Substitutions in a nanobody directed at NusB

The target was NusB, a transcription antitermination protein, from a bacterium of the PVC group. The binder was a 113-residue nanobody. All structures and outcomes described here were computed, not measured.

Target sequence: MALNPHKMREIVFHLLYSSDFTQSGQEDSFSVLMQLHQVTKKNLYTAEAQAQEIRTQLPKIDQMISETAKEYEFDRIPRVERNLLRLGVFEIYFSTLPPKVAISEAVRLARKFASSESANFINAILDALYKNKLEGVQ

Starting design: EVQLVESGGGVVQPGGSLRLSCVASRITVSSVSMAWYRQTPGNQRDWLATITASGMIEYADSVKGRFTVSRDNAKNTVYLQMNSLRPEDTALYYCRDGKPDYWGQGTLVTVSS

The two are predicted to dock like this:
Amino acid sequence: MALNPHKMREIVFHLLYSSDFTQSGQEDSFSVLMQLHQVTKKNLYTAEAQAQEIRTQLPKIDQMISETAKEYEFDRIPRVERNLLRLGVFEIYFSTLPPKVAISEAVRLARKFASSESANFINAILDALYKNKLEGVQ
Amino acid sequence: EVQLVESGGGVVQPGGSLRLSCVASRITVSSVSMAWYRQTPGNQRDWLATITASGMIEYADSVKGRFTVSRDNAKNTVYLQMNSLRPEDTALYYCRDGKPDYWGQGTLVTVSS
């Protein structure tokens, strides 16, 4: 059963967020997420596969965020915002999703899980990264 | 060099169905993000759908509910199943790989009575 893309992206965000804290087993995280989101194990394996794709690119993604947000130390960006930026950058640079869709979704999640101020911050950073992509910069 | 070859286009009546195929070479379709686009004369290419390496799928609002993306990893092929076709779906249809940005040559779909 295919889950709504907005919900799948939300689960991917939660999986990225949780791995910042622990190297704990997937089973503990899945059990909690299945109960909270009322989703199947298959949906979670699909979301985890996406999260793993993002994780393989994190060194490059984090560098791109750091270079774009020059006035911020990367490690001081709050965890919610940091992982939403990671998700957004991945979708802009490593996916065939239109960048404006990726930005809109990251902003939506920021409003849901953080604040309007966080949403504005994420929008500004991702928009700058999108402009760099248009210029052919990696 | 990556090559993407679209096929399955043709002439159908409104309300009809077609299945487009995109056969990839020099890449594995399950290892990259793949997308479908279409283009009418004088217009930019319109995004229709994306399927990620992990299998997550997203559709443009204009085709949601009528079009379905799938893939067959054994044949290294991505499909676009198009149902309930309308005259405004008449276009040249392309598949795309975003790593780096590769496009096929396109397959023509004409919807007319």

Residues are numbered sequentially along each chain, not by an antibody scheme. In the starting model, the nanobody gripped a target loop around T96. Binder S33 and M34 in CDR1 and T50 in CDR2 hydrogen-bonded to T96, binder A35 rested against it, and framework W47 covered target L97 and P98. CDR2 also reached the neighboring helices: T52 and S54 hydrogen-bonded to target Q50, M56 lay against target M8, V12 and Q50, and E58 formed a salt bridge with target R9. This design was the first baseline, the best design so far, on which each trial was built and against which it was judged.

1. The first trial made S54->R and I57->V in CDR2, and the prediction, in short, was much worse. No reliable bound arrangement emerged. Binder S54 had fitted against target A49 and hydrogen-bonded to Q50, whereas binder I57 only grazed target P5. Arginine may have been too long for the serine's place, but the two substitutions were not separated.

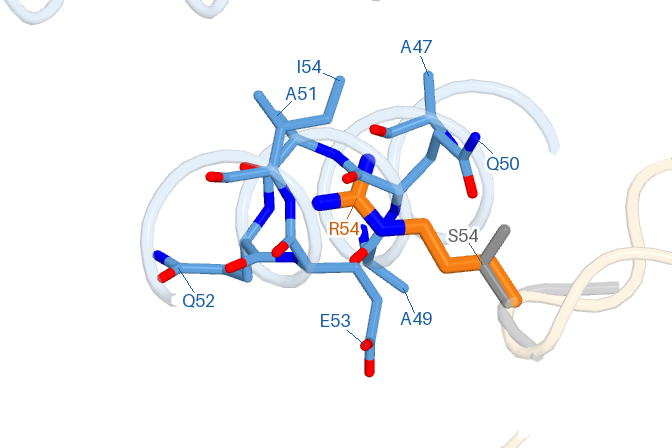
S54->R, overlaid on the baseline pose near target A49, Q50 and E53, with the old side chain gray, the new one orange and target residues blue. In every panel, a dashed line is a polar contact in that particular model; the discussion ignores those that don't recur across predictions.

2. S54->T with I57->Y appeared to hurt predicted binding badly, leaving the nanobody without a convincing placement. Threonine keeps the hydroxyl that serine offered to target Q50 but adds a methyl group. Either that branch or the large ring at binder position 57 could have been responsible.

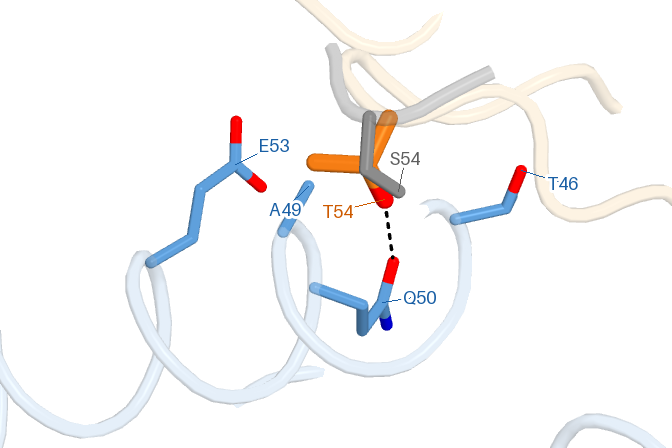
S54->T beside target T46, A49, Q50 and E53.

3. With D97->T in CDR3, the binder's modelled hold tightened greatly, and this design became the baseline. Both side chains merely brushed target T96, and binder T50 lost its packing against that residue, so the contacts did not explain the gain. Removing a negative charge from the edge of the interface may have helped.

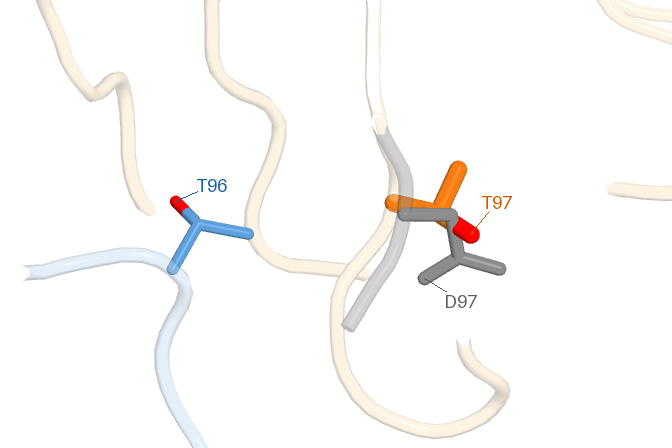
D97->T next to target T96.

4. Introducing M56->W and E58->Q into CDR2 increased predicted affinity, and both were carried forward. The tryptophan kept contact with target M8 and Q50, gave up V12, and reached P5 and R9, plausibly because its broad ring covered more helical surface. The glutamine still lay against target P5 and L97, with a hydrogen bond to R9 replacing the salt bridge. A hydrogen bond to the target T96 backbone was lost from binder T50 and gained by framework Y37. Neither substitution could be credited alone.

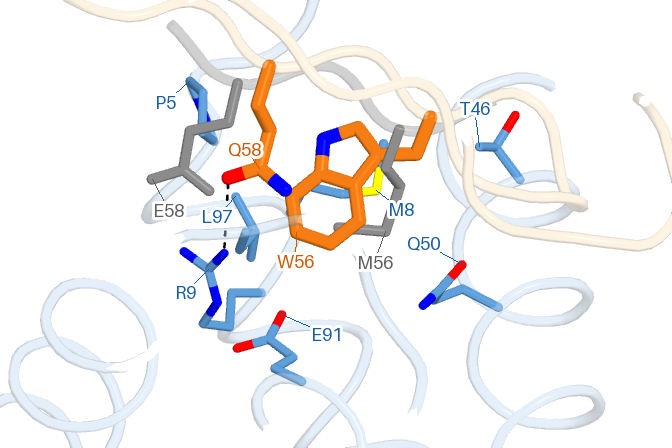
M56->W and E58->Q among target P5, M8, R9, Q50 and L97.

5. The computed verdict on A35->H in CDR1 with S54->H in CDR2 was far worse, and no dependable complex was obtained. Both put a ring where a small side chain had met the target, at T96 for the alanine and at A49 and Q50 for the serine. Crowding at either site was plausible.

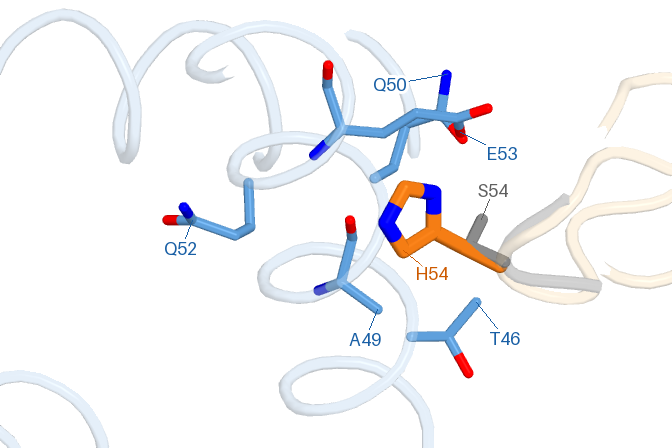
S54->H, overlaid on the baseline pose near target A49, Q50 and E53.

6. S33->T in CDR1 seemed very damaging to predicted binding, and the binder's position became uncertain. The serine had nestled against target S95 and T96, hydrogen-bonding to both the backbone and side chain of T96. Since a single added methyl group was enough, the site probably demanded an exact fit as well as a hydroxyl.

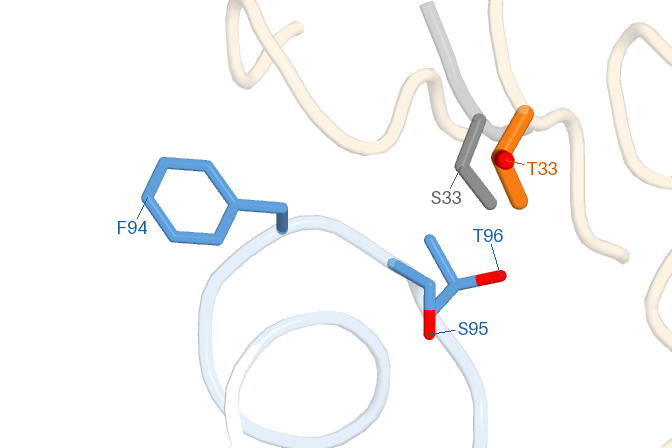
S33->T beside target F94, S95 and T96.

7. With S33->L and T52->D, the predicted grip loosened sharply, and no trustworthy arrangement remained. Leucine could not supply the serine's side-chain hydrogen bonds to target T96. Aspartate put a charge where binder T52 had touched and hydrogen-bonded to target Q50. The previous trial made position 33 a suspect without clearing position 52.

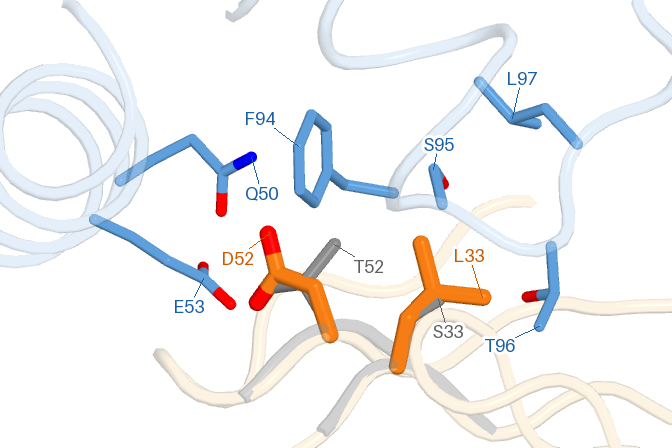
S33->L and T52->D, overlaid on the baseline pose near target Q50, E53, S95 and T96.

8. Placing R96->K and G98->R in CDR3 greatly decreased predicted affinity and left the binding mode unresolved. Binder R96 had leaned on target T96, close to the similarly charged K133, while binder G98 skimmed target F94, S95 and T96. Lysine would not have relieved the repulsion, and the new arginine added charge and bulk where there had been no side chain.

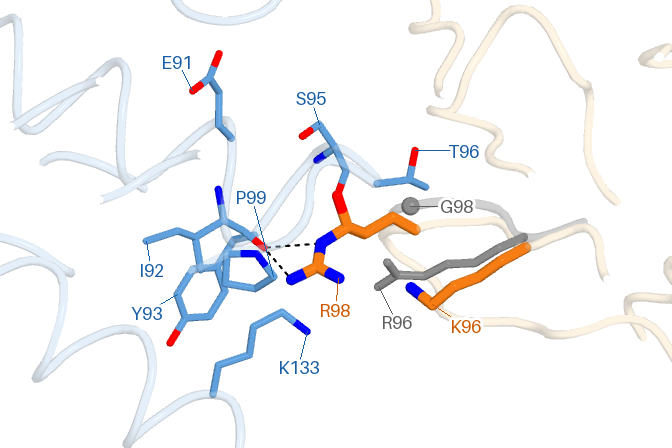
R96->K and G98->R near target Y93, S95, T96 and K133.

9. A35->D with R96->Y was, by prediction, far worse, again without a credible complex. Both original binder residues had touched target T96. Tyrosine removed the positive charge near target K133, but any benefit may have been outweighed by its ring or by burying an aspartate in the alanine's place.

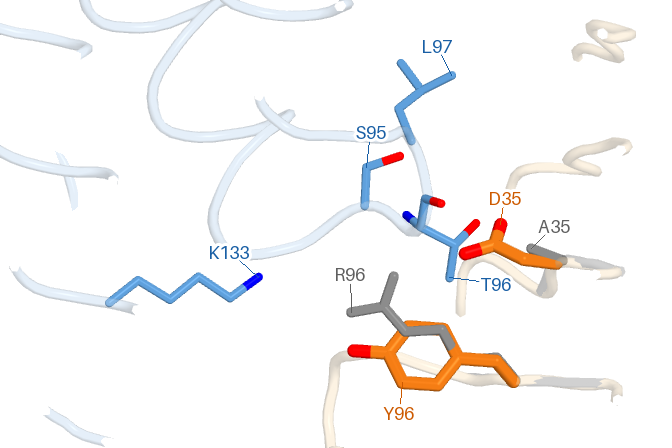
A35->D and R96->Y, overlaid on the baseline pose near target T96, L97 and K133.

10. T52->Q in CDR2 with K99->Y in CDR3 appeared to help predicted binding, and the pair entered the baseline. The glutamine stayed against target Q50 but now hydrogen-bonded to S95 instead. The tyrosine kept the lysine's contact with target F94 and replaced a like-charge encounter with K60 by a hydrogen bond. Binder T50 also gained contact with target L97, and binder A53 with target E53. Relief of repulsion was a reasonable explanation, although the glutamine may have contributed too.

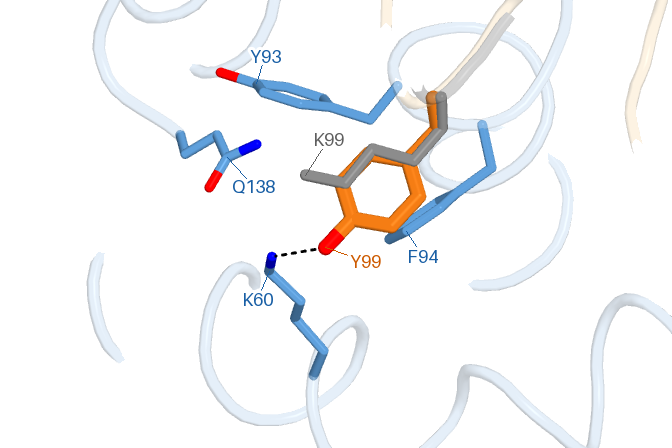
K99->Y beside target K60, Y93 and F94.

11. With A35->I and A53->L, the modelled hold weakened greatly, and the nanobody could not be placed with confidence. These binder alanines had rested against target T96 and E53, respectively. Larger hydrophobic side chains may not have fitted, and leucine was also an unpromising partner for a charged glutamate.

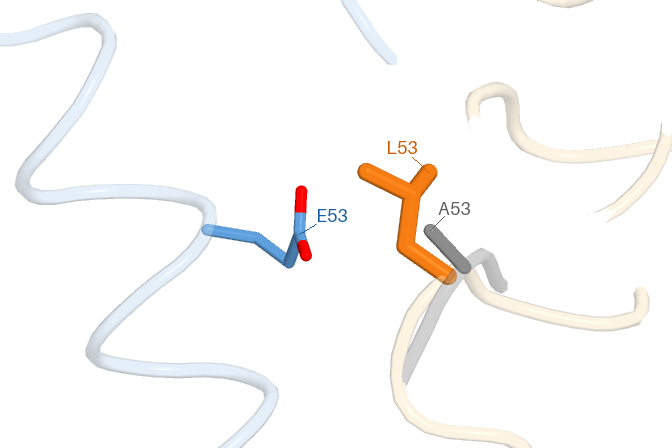
A53->L, overlaid on the baseline pose next to target E53.

12. Introducing W56->N and Y99->E lowered predicted affinity a great deal. Where the tryptophan had covered target P5, M8, R9 and Q50, the asparagine only grazed M8, T46 and Q50, and binder Q58 lost contact with P5. The glutamate still touched target F94 but lost the hydrogen bond to K60, forming no salt bridge despite its complementary charge. Both losses probably mattered.

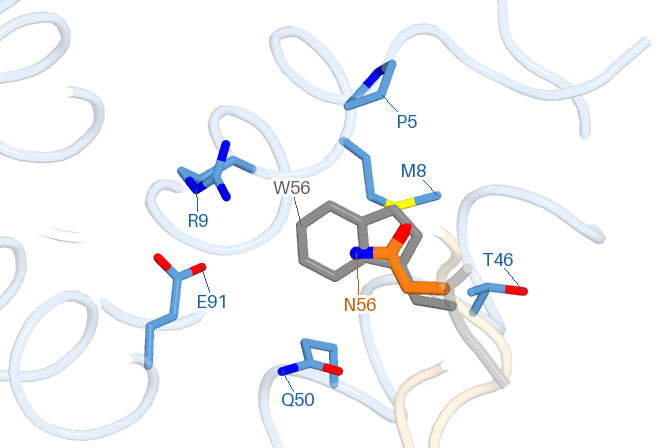
W56->N facing target P5, M8, R9, T46 and Q50.

13. In a word, the prediction for S54->E was worse. The glutamate still met target A49, but it lost the serine's packing and hydrogen bond with Q50 and lay against the negatively charged target E53. Repulsion probably added to the cost. Together with the earlier variants here, this suggested that serine's small size and hydroxyl suited the site.

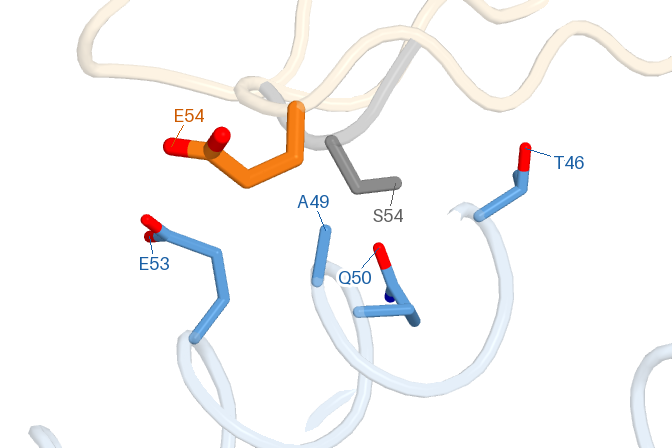
S54->E beside target A49, Q50 and E53.

14. S33->A with W56->F seemed to harm predicted binding severely. The alanine touched only target S95, losing the hydrogen bonds to T96. The phenylalanine retained target P5 and M8 but no longer reached R9 or Q50. Binder M34 also lost its backbone hydrogen bond to target T96, and binder T50 and Q58 came away from target L97. Both the loop and the helices were thus less well engaged.

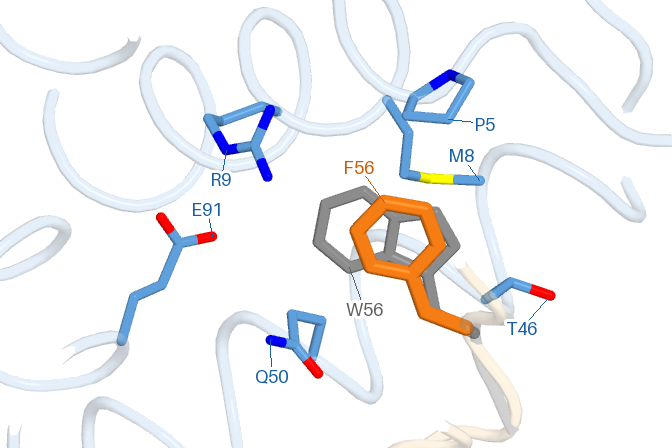
W56->F facing target P5, M8, R9 and Q50.

15. With Q58->Y, the computed hold loosened. The ring kept target P5 and L97 and added V101, but the hydrogen bond to R9 disappeared. Binder Y37 and R96 lost hydrogen bonds to the target T96 backbone, while binder T50 regained one. Extra packing apparently did not make up for losing a polar partner for R9, a role both glutamate and glutamine had filled.

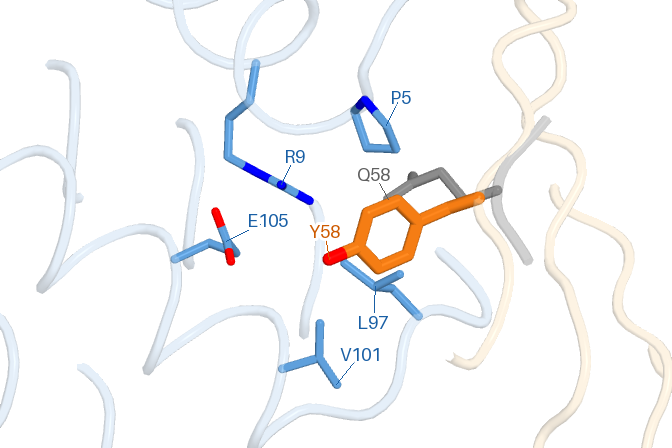
Q58->Y among target P5, R9, L97 and V101.

16. Introducing A35->Q and W56->A sharply reduced predicted affinity, and no reliable complex formed in the model. Glutamine may have crowded target T96, while alanine removed the ring that had spanned target P5, M8, R9 and Q50. Their separate effects could not be told apart.

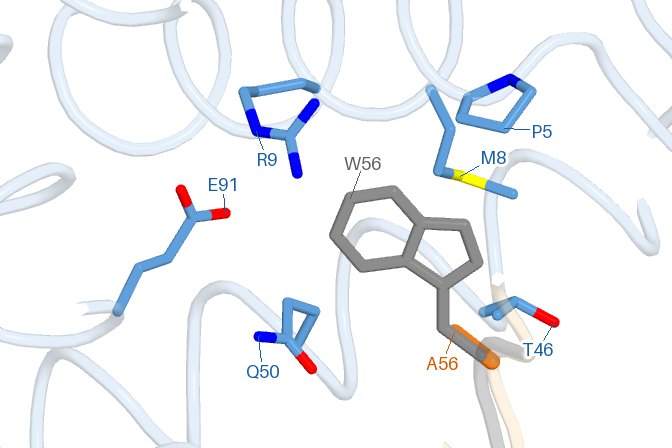
W56->A, overlaid on the baseline pose near target P5, M8, R9 and Q50.

The best design came from trial 10 and carried T52->Q, M56->W, E58->Q, D97->T and K99->Y. It was predicted to bind far better than the starting design, with a confidently modelled interface.

Final design: EVQLVESGGGVVQPGGSLRLSCVASRITVSSVSMAWYRQTPGNQRDWLATIQASGWIQYADSVKGRFTVSRDNAKNTVYLQMNSLRPEDTALYYCRTGYPDYWGQGTLVTVSS

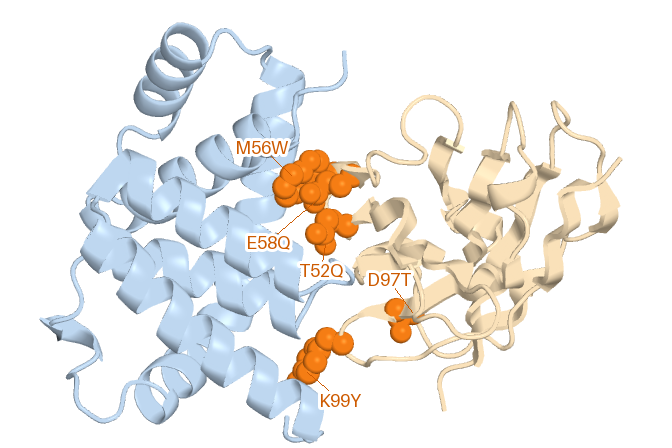
The whole final complex, with the target pale blue, the binder pale orange and side chains that differ from the start as orange spheres.

The predictions favored a close, hydrogen-bonded fit around target T96, supplied by binder S33, the M34 backbone, Y37, T50 and R96, with W47 covering target L97 and P98. Position 33 needed serine, and even threonine was not tolerated. Alanine looked safest at 35, although its replacements always came with another substitution. Against the helices, the models preferred serine at 54 for target Q50, a broad tryptophan at 56, and a polar residue such as glutamine at 58 for target R9. The best design also had glutamine at 52 reaching target S95, neutral threonine rather than aspartate at 97, and tyrosine at 99 meeting target F94 and K60. The changes to avoid, by these predictions, were added bulk at 33, 35 or 54, a smaller side chain at 56, and like charges facing target E53 or K60.